# Editing a minibinder against a Desulfobacteraceae response regulator

The site poses a problem of mixed chemistry. A strand offers backbone groups for hydrogen bonding, while the helices and loops around it place nonpolar side chains among acidic and basic ones. A binder has to cover this surface while making up for the water it strips from the polar groups.

The target is a putative two-component system response regulator from Desulfobacteraceae, possibly a single domain of it, and the binder is a 90-residue miniprotein. All structures and effects on binding are computed rather than measured, with each outcome reflecting how a structure prediction model rates the interface.

Target sequence: MKNSNNATILIVDDTKTNVDVLVHTLKGQYKLGVALNGKDAVRFATTHHPQLILLDIIMPEMDGFQVCRTLKANPETRGIPIIFITAMDNEIHRRKCIECGGADYITKPFVAAEIKQKIRHHITPA

Starting binder: PPSPEDRIRIRYDPKEELVIVYIYDYDDGWIIYYLGEEYLEAILEFLEARGLEPEIVGGELDLEVELSEEELEELLSALYEFRRRRRRRR

Computed backbone of the complex, before any changes:
Amino acid sequence: MKNSNNATILIVDDTKTNVDVLVHTLKGQYKLGVALNGKDAVRFATTHHPQLILLDIIMPEMDGFQVCRTLKANPETRGIPIIFITAMDNEIHRRKCIECGGADYITKPFVAAEIKQKIRHHITPA
Amino acid sequence: PPSPEDRIRIRYDPKEELVIVYIYDYDDGWIIYYLGEEYLEAILEFLEARGLEPEIVGGELDLEVELSEEELEELLSALYEFRRRRRRRR
Repeated sequence: MKNSNNATILIVDDTKTNVDVLVHTLKGQYKLGVALNGKDAVRFATTHHPQLILLDIIMPEMDGFQVCRTLKANPETRGIPIIFITAMDNEIHRRKCIECGGADYITKPFVAAEIKQKIRHHITPA
Repeated sequence: PPSPEDRIRIRYDPKEELVIVYIYDYDDGWIIYYLGEEYLEAILEFLEARGLEPEIVGGELDLEVELSEEELEELLSALYEFRRRRRRRR
């Protein structure tokens, strides 16, 4: 997949084990950026313009929905597809994903095939 | 997996208030951590405590240091622990 080899994915999660799983799943296919909180995620996206963001919902101080709203309000970053990471697949979370402008979501625990499939579906060309 | 590079690169961008840590993977290229500037001191203290001496590679704010896989894992764990301490202090 030519475009995926040059594409950058930003992983936003404040839990080391979650980041480790995502990095191991995706390395070799994408360039990876990591941010440990919402504030640094916004700085990364604005500076490096990743082709997709994997965004944990539950984070202290600035949660994932707030990050998503911030990025979608900015013309320079609103085009970046955002896939949320959630512990629960329920109607409340699905509705909030849509309202923030998120592209999709992935449930924990992670399934490598699902992660890769959803990324391929949404990712923008580098 | 292929033999990973044992080196990381640390760049401080004071204009953007960021510390950028580049971890090289032979097959994948760089894995990049974007951290707030407050992490710079924590990284330098980690290196000093272990006798690891970074080399300046592009300017005074651009450093490279050789780490074993174990040392890299310890560094990454320390960054997450530093974040938790900052949260508690607020």

At the start, the binder's third strand pairs with the backbone of target Leu32 and Val34. Its second strand meets target Arg43, and its second helix runs past target Lys16, Leu36 and Pro60. This design is the current lead as the trials begin.

## Trial 1: p.Arg87Val

The edit p.Arg87Val is predicted to be helpful and enters the current lead. In the binder's second helix, both arginine and valine rest against target Pro60. A compact nonpolar side chain may suit the proline ring better than a long, charged one. Elsewhere, binder Trp30 gains a backbone hydrogen bond to target Leu32, while binder Asp25 loses its salt bridge to target Lys27, so the benefit need not be purely local.

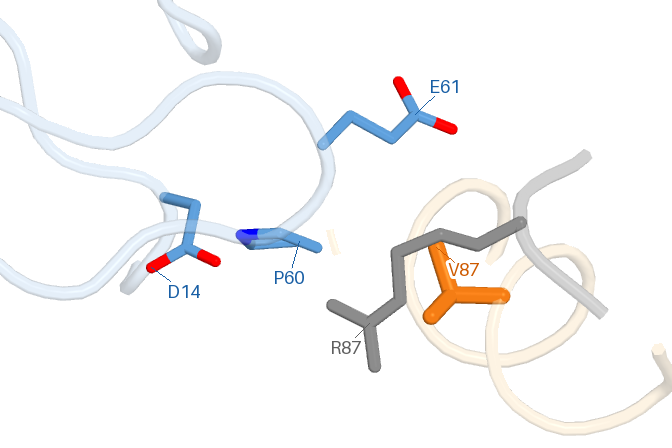
The p.Arg87Val edit, with the old side chain in gray, the new one in orange, and target Asp14, Pro60 and Glu61 in blue. In every panel, a dashed line is a polar contact in that particular model; some don't hold up in repeat predictions, and the text doesn't count them.

## Trial 2: p.Leu18Asp

With p.Leu18Asp, the design scores below the current lead and is set aside. Leu18, on the binder's second strand, lies against target Arg43. Aspartate keeps that contact but forms no salt bridge despite its opposite charge, and the binder's new Trp30 backbone bond disappears. Arginine has a hydrocarbon stem as well as a charged tip, so a nonpolar neighbor may serve it better here.

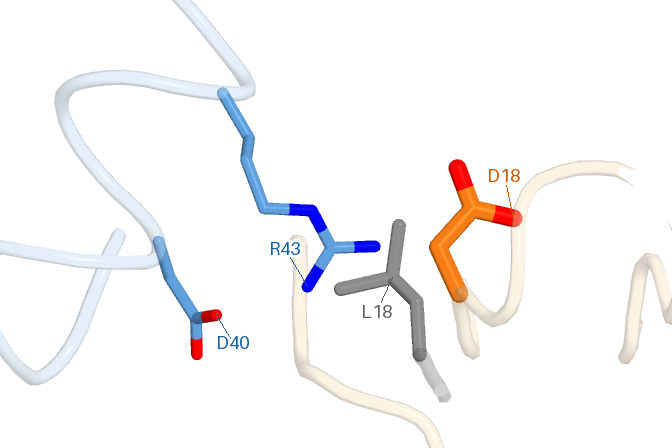
Binder p.Leu18Asp with target Asp40 and Arg43.

## Trial 3: p.Ile31Arg

The prediction for p.Ile31Arg is strongly deleterious, so isoleucine stays. Ile31, on the binder's pairing strand, touches target Leu32. Arginine meets target Val23 instead, and neighboring binder Trp30 loses its backbone bond. Both target side chains are nonpolar, which suggests that the new charge gives up water without finding a partner.

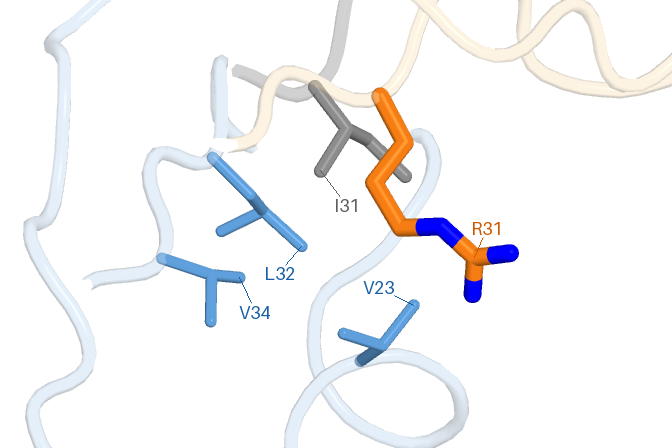
The p.Ile31Arg edit beside target Val23, Leu32 and Val34.

## Trial 4: p.Ile32Tyr

The p.Ile32Tyr variant scores far below the current lead and is dropped. Binder Ile32 makes backbone hydrogen bonds with target Leu32 and Val34 and leans on target Phe44. Tyrosine preserves all of these, although the binder's Trp30 backbone bond is lost. Its large ring may strain the strand pairing, but the contacts do not fully explain so large a penalty.

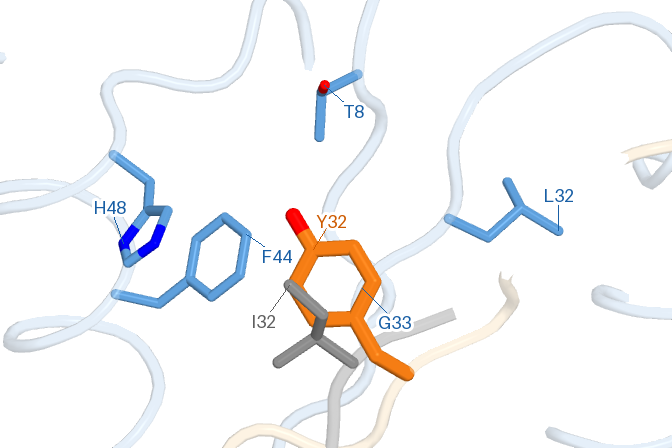
Binder p.Ile32Tyr among target Leu32, Gly33, Phe44 and His48.

## Trial 5: p.Leu18Gly

Removing a side chain with p.Leu18Gly is predicted to be harmful, and the current lead stands. Where binder Leu18 touches target Arg43, glycine makes no lasting contact, and the Trp30 backbone bond again goes missing. Lost nonpolar surface is a plausible cause, and glycine's flexibility may also loosen the binder's second strand.

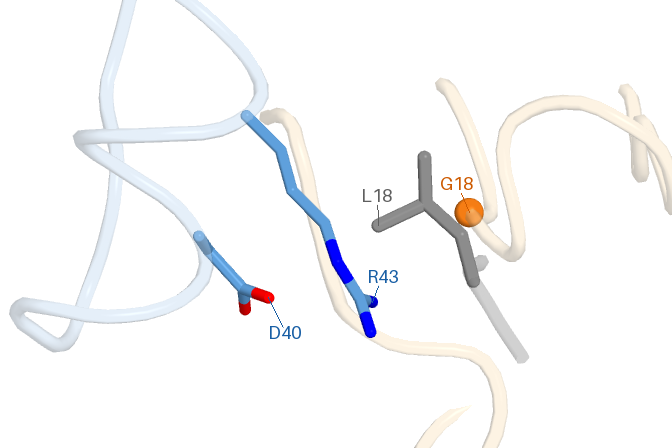
The p.Leu18Gly edit near target Asp40 and Arg43.

## Trial 6: p.Leu35Lys

The edit p.Leu35Lys is predicted to be very harmful and is not kept. Leu35, on the binder's third strand, sits against target Leu36. With lysine, the binder cannot be placed reliably on the target, so its new contacts are unknown. Putting a charge into a leucine-to-leucine contact probably disrupts a useful hydrophobic patch.

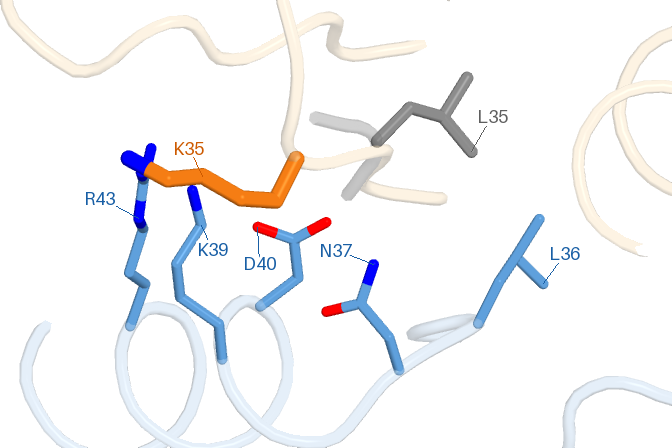
The p.Leu35Lys variant laid onto the earlier design's pose, with target Leu36, Asn37, Lys39, Asp40 and Arg43.

## Trial 7: p.Glu38Asn

Carrying p.Glu38Asn, the binder scores below the current lead, so glutamate remains. Neither residue at this position in the binder's first helix holds a persistent contact with the target. Binder Arg83 newly touches target Asp14, but that offers no clear explanation for the decline.

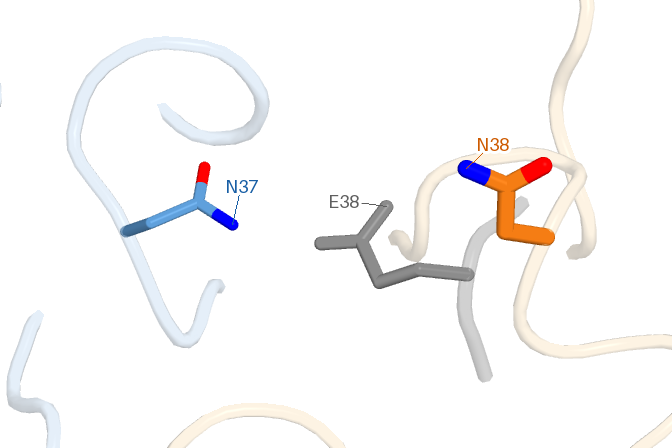
Binder p.Glu38Asn with target Asn37.

## Trial 8: p.Glu73Ile

The p.Glu73Ile edit is predicted to be highly deleterious and is discarded. Glu73, in the binder's second helix, forms a salt bridge with target Lys16 while lying near the negative charge of target Asp20. Isoleucine engages neither, and binder Tyr39 also loses touch with target Leu36. The salt bridge appears to be worth more than any relief from repulsion between the acids.

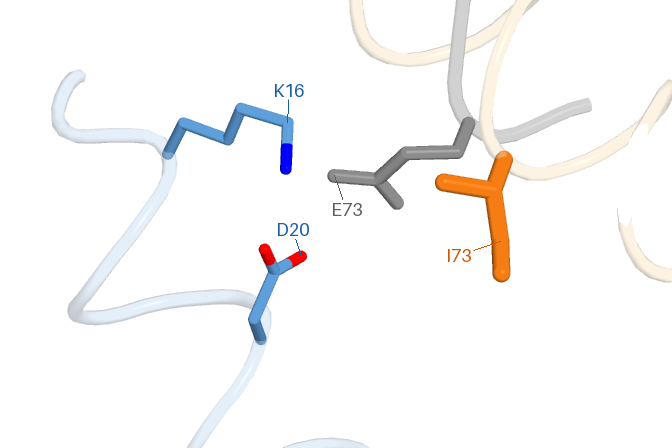
The p.Glu73Ile edit with target Lys16 and Asp20.

## Trial 9: p.Glu17Ser

For p.Glu17Ser the prediction is neutral, and the current lead keeps glutamate. Glu17, on the binder's second strand, hydrogen bonds to target Arg43 through its backbone, whereas serine only grazes that residue. The salt bridge from binder Asp25 to target Lys27 returns. These changes may offset each other, or neither may matter much.

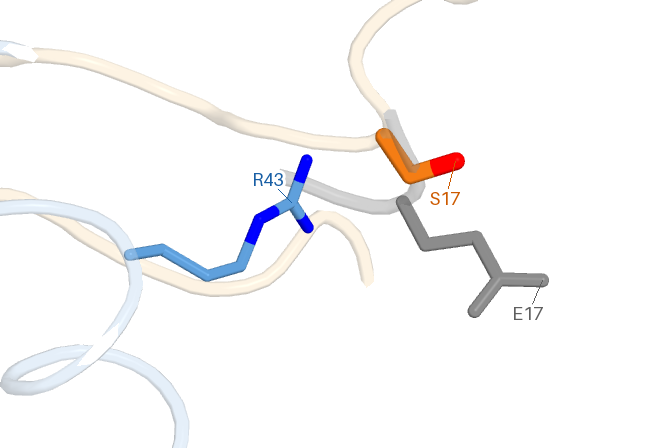
Binder p.Glu17Ser beside target Arg43.

## Trial 10: p.Tyr80Phe

With p.Tyr80Phe, the design scores above the current lead and replaces it, retaining Val87. Either ring reaches from the binder's second helix to target Asp14, Thr15, Lys16, Val19 and Leu36. Phenylalanine lacks only the hydroxyl, so it may fill this partly nonpolar site at a lower cost in lost hydration. Binder Arg83 also gains a hydrogen bond to the backbone of target Pro60, and binder Asp25 pairs with target Lys27, either of which could contribute.

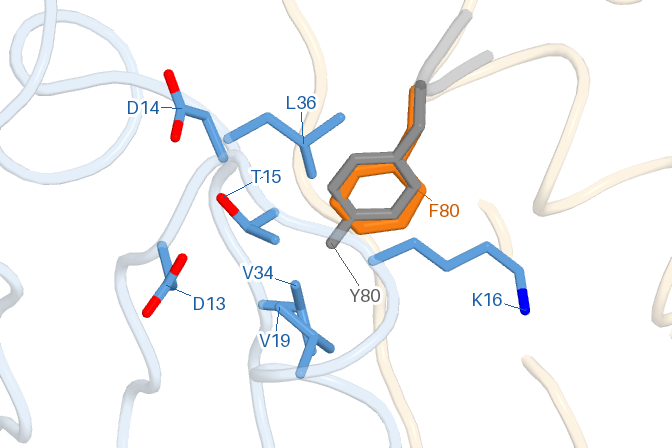
The p.Tyr80Phe edit among target Asp14, Thr15, Lys16, Val19 and Leu36.

## Trial 11: p.Tyr33Phe

The edit p.Tyr33Phe is predicted to be deleterious, and tyrosine is retained. On the binder's pairing strand, Tyr33 contacts target Val34 and Leu36, while phenylalanine reaches only Val34. Here the hydroxyl seems to add useful reach, a reminder that the same chemical change can have opposite effects in different surroundings.

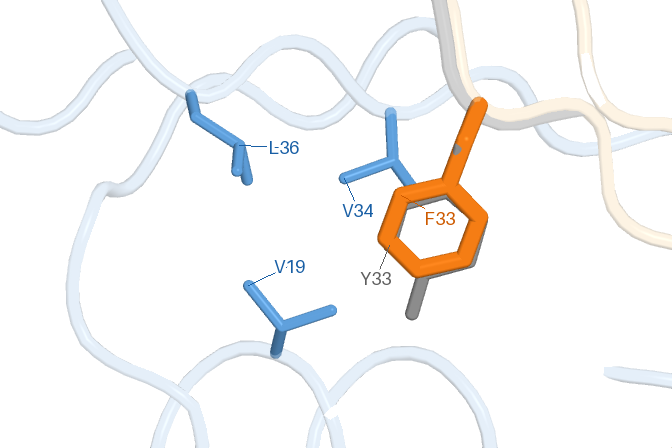
Binder p.Tyr33Phe with target Val19, Val34 and Leu36.

## Trial 12: p.Asp28Asn

The p.Asp28Asn variant scores below the current lead and goes no further. Asp28, early in the binder's third strand, only brushes target Lys27 and Gly28. Asparagine settles against both and hydrogen bonds to the backbone of target Tyr30, so closer contact does not guarantee a better prediction. Losing a negative charge near target Lys27 may outweigh those gains.

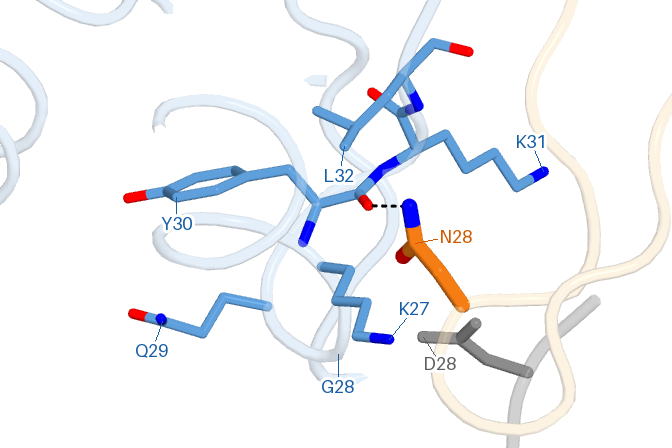
The p.Asp28Asn edit near target Lys27, Gly28 and Tyr30.

## Trial 13: p.Ile32Val

Shortening a side chain with p.Ile32Val is predicted to be harmful, leaving the current lead unchanged. Both residues make the same backbone bonds to target Leu32 and Val34, so the contacts do not explain the difference. Since the larger tyrosine also fares poorly, this binder position may need a close fit to isoleucine's size and shape.

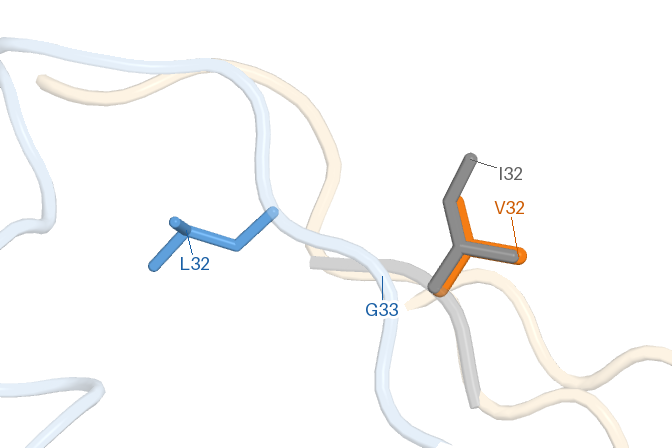
Binder p.Ile32Val beside target Leu32 and Gly33.

## Trial 14: p.Leu18Ile

The edit p.Leu18Ile is predicted to be beneficial and joins Phe80 and Val87 in the current lead. Isoleucine keeps leucine's contact with target Arg43. Binder Tyr34 gains a hydrogen bond to target Thr47, while binder Asp25 loses its salt bridge to target Lys27. Taken with aspartate and glycine, the result suggests a preference for nonpolar bulk here, and isoleucine's branching near the backbone may further suit a strand.

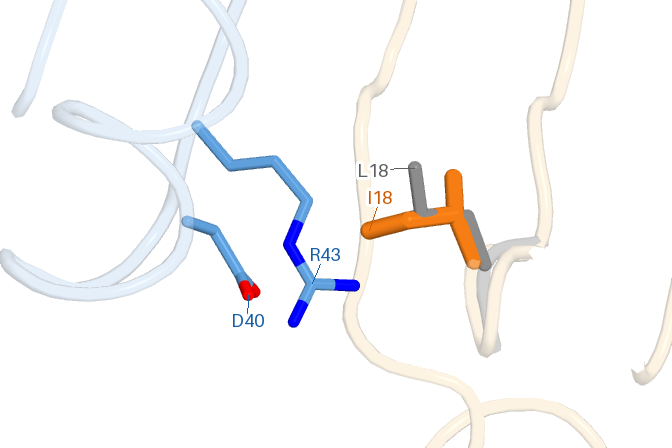
The p.Leu18Ile edit with target Asp40 and Arg43.

## Trial 15: p.Ile31Val

The p.Ile31Val variant scores about level with the current lead and is not adopted. Like isoleucine, valine at binder position 31 touches target Val23 and Leu32. Set against the arginine result, this suggests that nonpolar character matters more here than exact size.

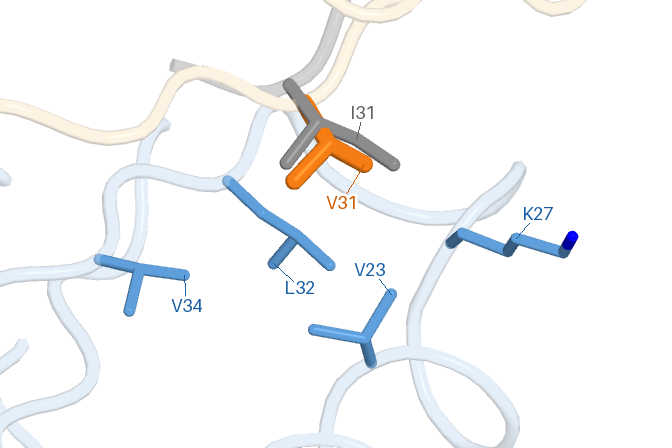
Binder p.Ile31Val among target Val23, Lys27, Leu32 and Val34.

## Trial 16: p.Trp30Tyr

The edit p.Trp30Tyr is predicted to be harmless but brings no gain, so tryptophan stays. In the current lead, Trp30 on the binder's third strand makes only glancing contact with target Lys31 and Leu32, and tyrosine just skims Leu32. Neither ring appears to carry much of the interface.

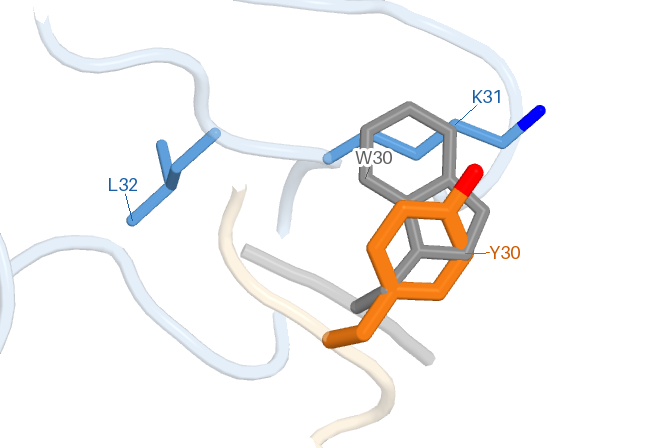
The p.Trp30Tyr edit beside target Lys31 and Leu32.

## Final design: p.Leu18Ile + p.Tyr80Phe + p.Arg87Val

The best design carries p.Leu18Ile + p.Tyr80Phe + p.Arg87Val. It scores far above the starting binder, and its interface is predicted with confidence.

Final binder: PPSPEDRIRIRYDPKEEIVIVYIYDYDDGWIIYYLGEEYLEAILEFLEARGLEPEIVGGELDLEVELSEEELEELLSALFEFRRRRVRRR

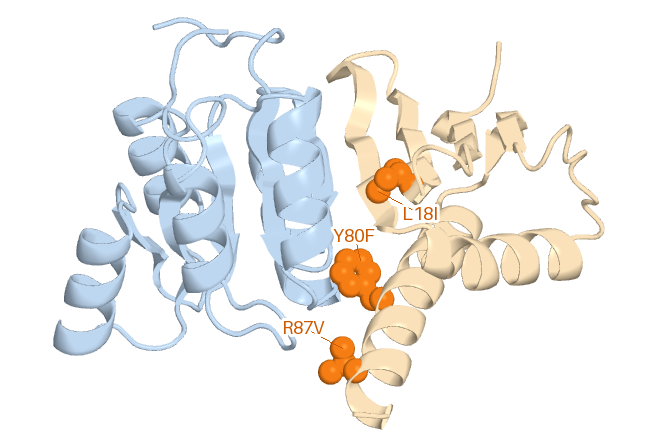
The whole final complex, with the target in pale blue, the binder in pale orange and the side chains that differ from the start as orange spheres.

## What this target wants from a binder

The predictions favor a binder strand that pairs with the backbone of target Leu32 and Val34 and carries well-fitted, largely nonpolar side chains. Binder position 31 accepts isoleucine or valine, whereas position 32 prefers isoleucine to both valine and tyrosine. Binder Tyr33 and Leu35 cover target Leu36. Binder Tyr34 meets target Arg43, Phe44, Thr47 and His48, although no edit tests it.

On the neighboring binder strand, isoleucine is the best residue tried at position 18, against target Arg43. Along the binder's second helix, the predictions favor glutamate at 73 for target Lys16, phenylalanine at 80 beside target Val19 and Leu36, and valine at 87 against target Pro60. Binder positions 17 and 30 tolerate the one alternative tried at each.

The predictions disfavor charged replacements at binder positions 18, 31 and 35, glycine at 18, and removal of the Tyr33 hydroxyl. They also favor keeping the binder's acidic Asp28, Glu38 and especially Glu73, so added nonpolar character is expected to help only where the facing surface suits it.